# Reading a nanobody interface on a TraR/DksA zinc finger protein

The surface covered by this nanobody lay mostly on helices of a bacterial TraR/DksA C4-type zinc finger protein, with a loop alongside. It mixed charged side chains with leucines and aromatic rings.

Target sequence: MPLKKKDLKRFRDLLEEKKAALLQNAQRTLHEDMALDSADLPDEMDLASSEYLQSFTFRLRGREKTFLKKIDHALAKLDGGSFGVCEECSEEISLKRLDARPETALCIRCKEDQEKVEKAYG

Starting nanobody: QVQLQESGGGLVQAGGSLRLSCAASGSTSRFDRMGWYRQAPGKQRELVAVILVTLIKYADSVKGRFTISRDNAKNTVYLQMDSLRPEDTAVYYCNAVRITLGFEQYWGQGTQVTVSS

This is the structural model for those sequences.
Amino acid sequence: MPLKKKDLKRFRDLLEEKKAALLQNAQRTLHEDMALDSADLPDEMDLASSEYLQSFTFRLRGREKTFLKKIDHALAKLDGGSFGVCEECSEEISLKRLDARPETALCIRCKEDQEKVEKAYG
Amino acid sequence: QVQLQESGGGLVQAGGSLRLSCAASGSTSRFDRMGWYRQAPGKQRELVAVILVTLIKYADSVKGRFTISRDNAKNTVYLQMDSLRPEDTAVYYCNAVRITLGFEQYWGQGTQVTVSS
Repeated sequence: MPLKKKDLKRFRDLLEEKKAALLQNAQRTLHEDMALDSADLPDEMDLASSEYLQSFTFRLRGREKTFLKKIDHALAKLDGGSFGVCEECSEEISLKRLDARPETALCIRCKEDQEKVEKAYG
Repeated sequence: QVQLQESGGGLVQAGGSLRLSCAASGSTSRFDRMGWYRQAPGKQRELVAVILVTLIKYADSVKGRFTISRDNAKNTVYLQMDSLRPEDTAVYYCNAVRITLGFEQYWGQGTQVTVSS
């Protein structure tokens, strides 16, 4: 069942804000690690270059990469019309859960089941 | 399918102004980097201006004359070009990137800007 258009826009905005914050932190870290306060990067290594983009994303830690993947997946689901539907059981994910974790692909029940299985194996 | 469409090009006299717009269709998600490049006849494509999250950079040749901005709600990037010179004559291309674990990059088809003396 699709969420209302107003809710979909709200969740899209929330996901985009989370992504922007994550990328802004990665940008800050890149500049700090390279002492780029003074913009020491060469002009020919412009923002369109794949080297700059790779450096930008390389600063993401493992948890941040996982979070980015979840955000992008949720945004893709918004574009495709499947946002808010649990990928395991196909039930609607509650608005309360989506408000707290718009990047989730699983309802709370399926997430808890997944965590039980993961602990059992490792 | 994401498509980028430039508009606002044309013929203008030196010292004049133009405002370019580039609208994205086929996705309502924001791009993380948006920018403008240009290619004059017989030359390689070069950066004009780019905005990546909070970082804005201009080519030295356009600093003080051109201003990049974007409207995330409309998924649109703009280039305000003031004090135009004949050497600004080129095809201007919109570029947009969505940052994922890889990168999704898109180019517009270009809009001609011609500055007569």

Residues are numbered sequentially along each chain, not by an antibody scheme. All structures were modelled, and every statement about binding is a prediction drawn from them rather than a measurement. Each mutant was built on the best design so far and compared with it.

## 1. S27D+V53I+F103Y

After S27D+V53I+F103Y, the binder was predicted to bind far more loosely. Originally, S27 in CDR1 had grazed target D79, V53 in CDR2 had rested on target L23 and Q24, and F103 in CDR3 had lain against target L53, Q54 and T57. The mutant could not be placed reliably on the target, so no single substitution could be blamed.

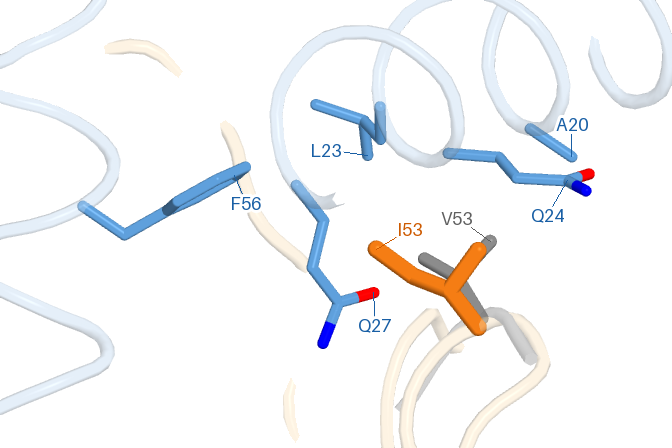
V53I near target L23, Q24 and Q27, with the old side chain gray, the new one orange and target residues blue. Here and below, any dashes link polar atoms that lie close in one sampled model; a bond that most other predictions lack is treated as absent in the text.

## 2. V53I

The binder bearing V53I alone was predicted to stick less well than the starting design. Isoleucine added a carbon but met the same target residues as valine, L23 and Q24. The contacts did not explain the loss.

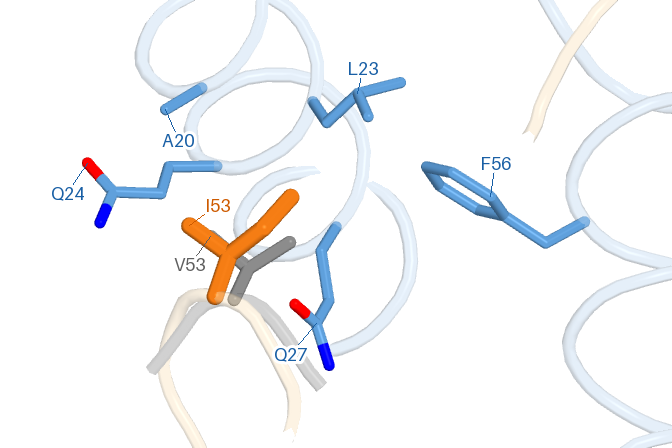
V53I beside target A20, L23, Q24, Q27 and F56.

## 3. L52G

L52G greatly weakened predicted binding. This CDR2 leucine had leaned on target Y52, and without it the model found no dependable placement. Glycine removes the side chain and loosens the backbone, and either might have mattered.

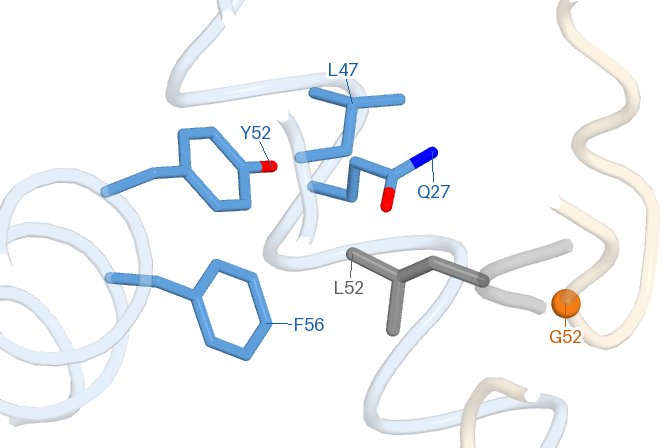
L52G with target Q27, L47, Y52 and F56.

## 4. K57E

With K57E, the expected result was essentially no change in binding. Like the CDR2 lysine, glutamate lay against target L47. It added a hydrogen bond to that residue's backbone but approached the negative target D46, so attraction and repulsion may have cancelled.

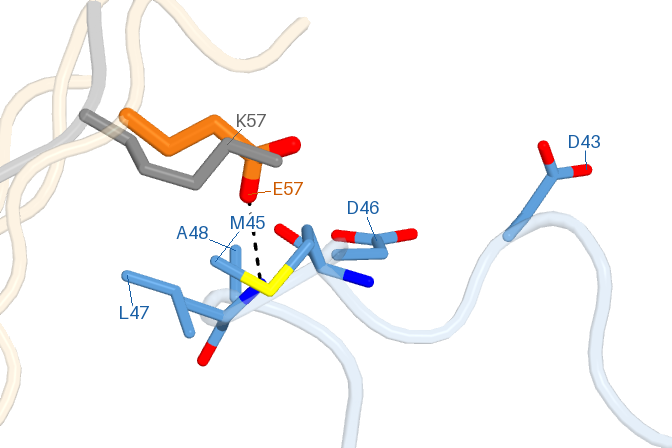
K57E near target D43, D46 and L47.

## 5. R30K

After R30K, the binder was predicted to bind more loosely. Both versions of this CDR1 residue touched target E16 and hydrogen-bonded to it through the backbone, while binder L55 gained contact with target H31. Nothing in these contacts accounted for the decline.

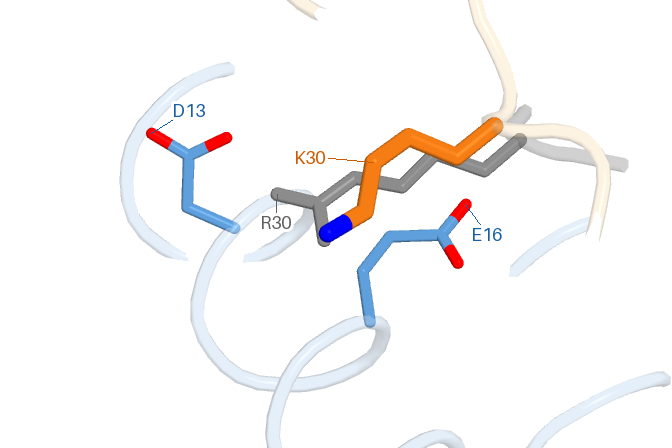
R30K beside target D13 and E16.

## 6. R33Y

The binder bearing R33Y was predicted to hold about as well as the best design so far. This CDR1 arginine had hydrogen-bonded to the backbone of target L47 and A48 and touched A48 and L53. Tyrosine gave up those bonds and simply rested on L47 and A48. Framework Y37 and R45 gained a hydrogen bond and a salt bridge, respectively, to target D46, perhaps compensating.

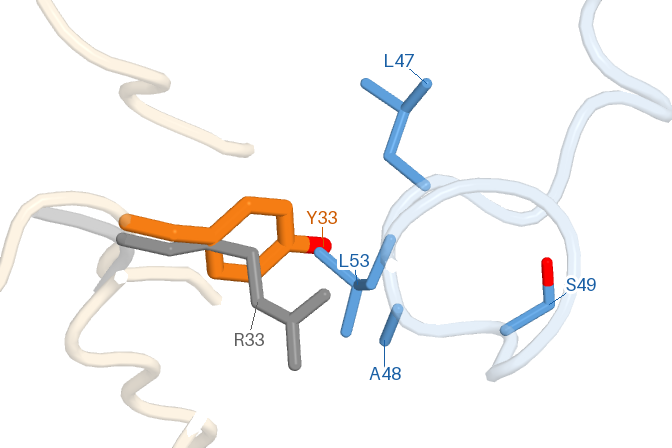
R33Y with target L47, A48 and L53.

## 7. R33F+V53I+Q105L

R33F+V53I+Q105L improved predicted binding, and all three substitutions were carried forward. F33 traded arginine's backbone bonds for a place against target Y52, L53 and F56, a hydrophobic patch well suited to a nonpolar ring. I53 reached target A20 as well as L23 and Q24. In CDR3, L105 brushed target A48, where glutamine had made no lasting contact.

CDR2 also rearranged: L52 left target Y52, while L55 and K57 met the target loop at S38 and L41. Since V53I alone had fared worse, its effect probably depended on its neighbours.

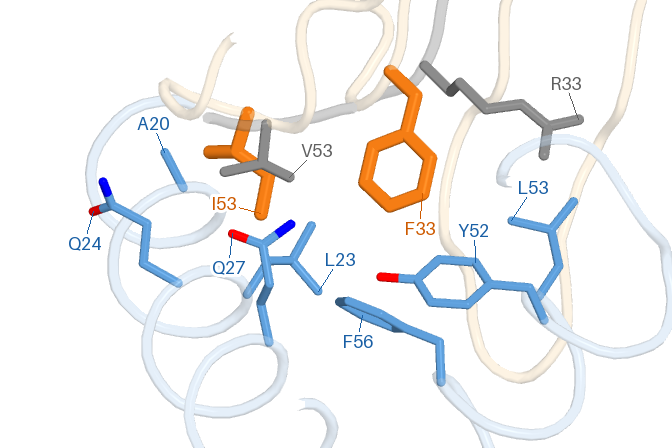
R33F and V53I with target A20, L23, Q24, Y52, L53 and F56.

## 8. D32L

With D32L, the modelled result was a loss of binding. The CDR1 aspartate had formed a salt bridge with target K19 and touched L23, whereas leucine only met target A20. Losing the charge pair was the likeliest cause.

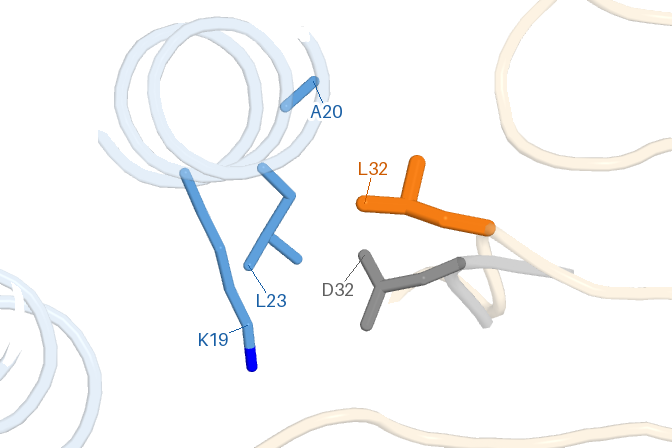
D32L near target K19, A20 and L23.

## 9. R30H+F33Y+I99V

After R30H+F33Y+I99V, the binder was expected to bind much more loosely. H30 kept arginine's contacts with target E16, but Y33 left the target's Y52, L53 and F56 and only skimmed L47. In CDR3, V99 retained its backbone bond to target K19 and its contact with L23, yet lost F56. An added hydroxyl and a shorter side chain may both have spoiled the hydrophobic fit.

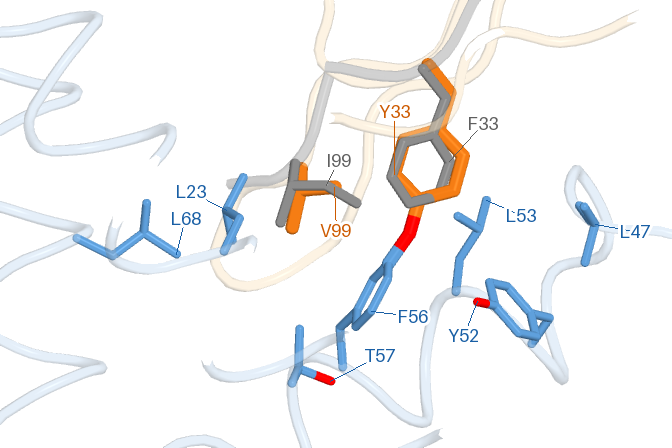
I99V and F33Y with target L23, L47, Y52, L53 and F56.

## 10. F33L+L52D+K57T

The binder bearing F33L+L52D+K57T was predicted to stick far worse than the best design so far. L33 made no stable contact in place of the ring. D52 exchanged leucine's contact with target L47 for a hydrogen bond to Q27. T57 lost lysine's salt bridge to target D43 and its hold on L41. The damage could not be apportioned among them.

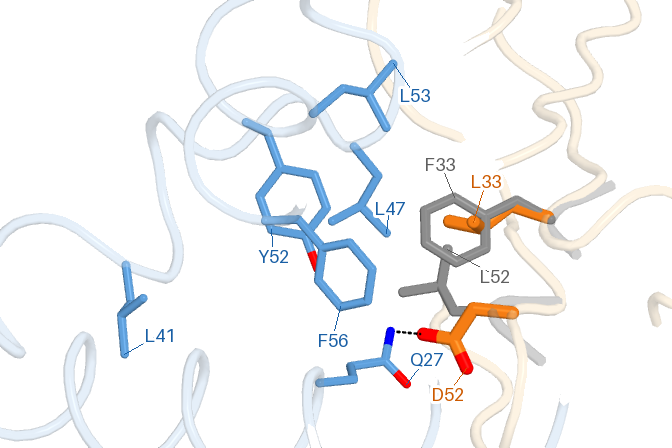
F33L and L52D with target Q27, L47, Y52, L53 and F56.

## 11. D32N+R98S+L101Y

D32N+R98S+L101Y weakened predicted binding. Neutral N32 still touched target L23 but lost the K19 salt bridge. In CDR3, S98 gave up arginine's faint contact with target K19, and Y101 met target K69 instead of K65. The whole binder shifted, pulling R30 off target E16 and F33 off Y52. This fitted a need for charge at position 32, without isolating it.

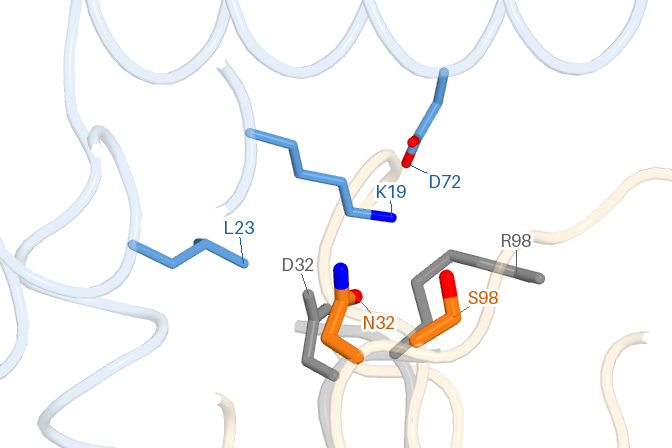
D32N and R98S near target K19, L23 and D72, with the old binder laid onto the new pose.

## 12. L105Q

With L105Q, the computed result was an improvement in binding, and this return to the original residue was kept. Leucine had hardly reached target A48, whereas glutamine now hydrogen-bonded to its backbone, as binder Y37 stopped doing so. Binder L101 also regained target K69. An exposed backbone probably suited an amide better than a hydrocarbon, and Q105L had apparently been a drag on mutant 7.

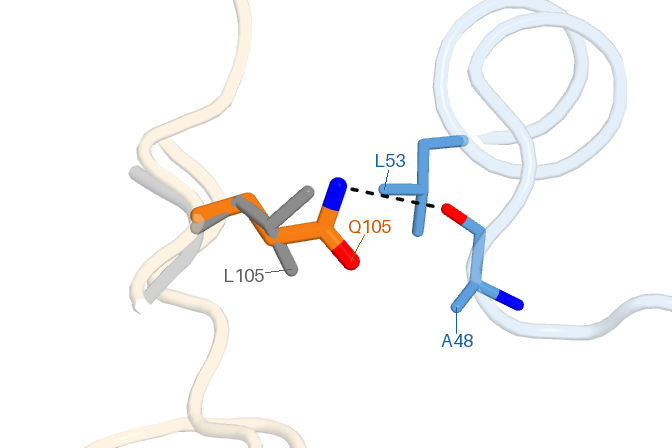
L105Q beside target A48 and L53.

## 13. T28Q

After T28Q, the binder was predicted to bind much as before. This CDR1 position swapped a hydrogen bond to target D79 for contact with target R12, apparently an even trade.

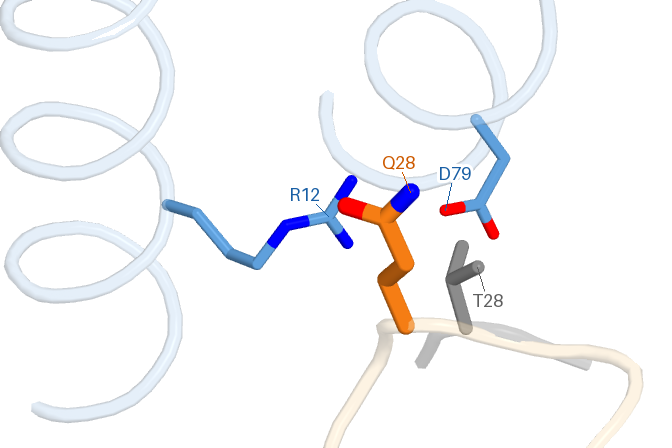
T28Q with target R12 and D79.

## 14. I53T

The binder bearing I53T was predicted to stick far less well than the best design so far. Isoleucine had spanned target A20, L23, Q24 and Q27, while threonine reached only L23. The smaller, polar side chain probably left this helix face poorly covered.

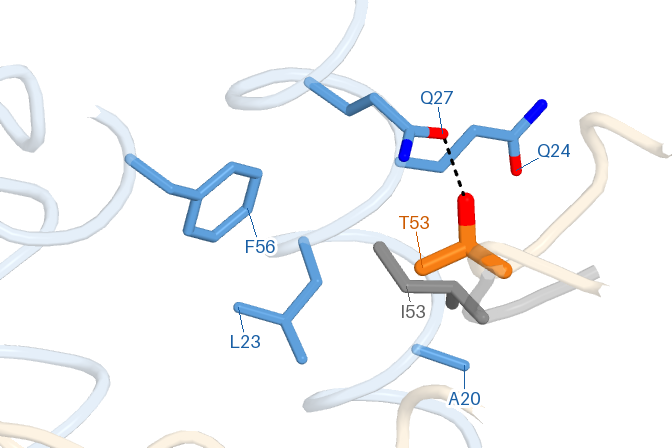
I53T beside target A20, L23, Q24 and Q27.

## 15. I53N+L55P+I99V

I53N+L55P+I99V sharply weakened predicted binding. N53 merely grazed target A20, A21 and Q24, and P55 lost leucine's contact with target S38. V99 preserved isoleucine's contacts, this time including target F56. Suspicion therefore fell on CDR2, where a polar residue again sat at 53 and proline may have constrained the loop.

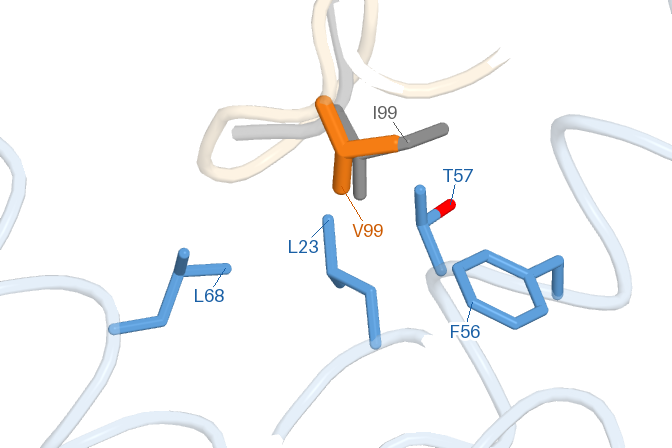
I99V near target L23, F56, T57 and L68.

## 16. L101R

With L101R, the predicted result was a loss of binding. Leucine had nestled against target K65 and K69, whose side chains offer hydrocarbon stems. Arginine lost that packing and brought a positive charge near K69, probably causing repulsion.

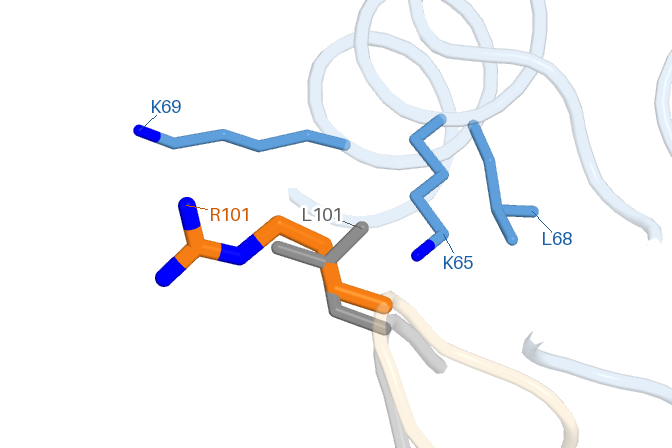
L101R with target K65, L68 and K69.

## 17. S29H

After S29H, the binder was expected to bind about as before. The CDR1 serine had only skimmed the target, while histidine touched target L75 and hydrogen-bonded to D79. Binder R98 gained a salt bridge to target D72 but neared the positive K19. The extra contacts brought no clear benefit, and the substitution was not kept.

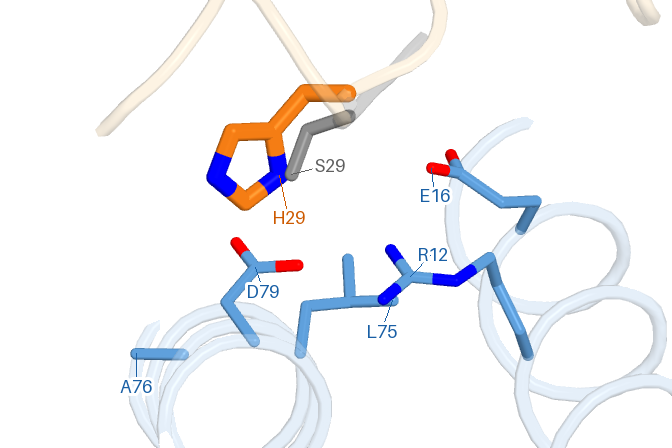
S29H near target R12, E16, L75 and D79.

## The resulting design

The best design overall was mutant 12, which differed from the start only by R33F+V53I. It was predicted to bind far better than the start, although its modelled interface was only moderately certain. R33F was never tried alone, so the credit belonged to the pair.

Final nanobody: QVQLQESGGGLVQAGGSLRLSCAASGSTSRFDFMGWYRQAPGKQRELVAVILITLIKYADSVKGRFTISRDNAKNTVYLQMDSLRPEDTAVYYCNAVRITLGFEQYWGQGTQVTVSS

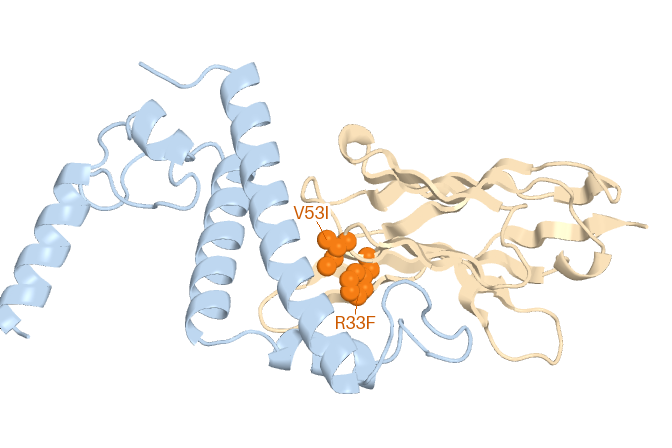
The whole final complex, with the target pale blue, the binder pale orange and the side chains that differ from the start as orange spheres.

## What this target wants

The predictions favored a hydrophobic core: binder F33 against target Y52, L53 and F56, with I53 alongside it covering the helix from target A20 to Q27. Binder I99, F103 and L52 completed the packing, though the evidence for each was less direct.

Around that core, they favored a negative D32 facing target K19, a nonpolar L101 against target K65 and K69, and Q105 bonding to the backbone of target A48. Arginine was preferred to lysine at binder position 30, for unclear reasons, while positions 28 and 29 tolerated the changes tried.

The models argued against small polar residues at binder position 53, glycine at 52, loss of charge at 32 and positive charge at 101. They also favored judging substitutions in context, since V53I lowered predicted binding alone yet belonged to the best combination.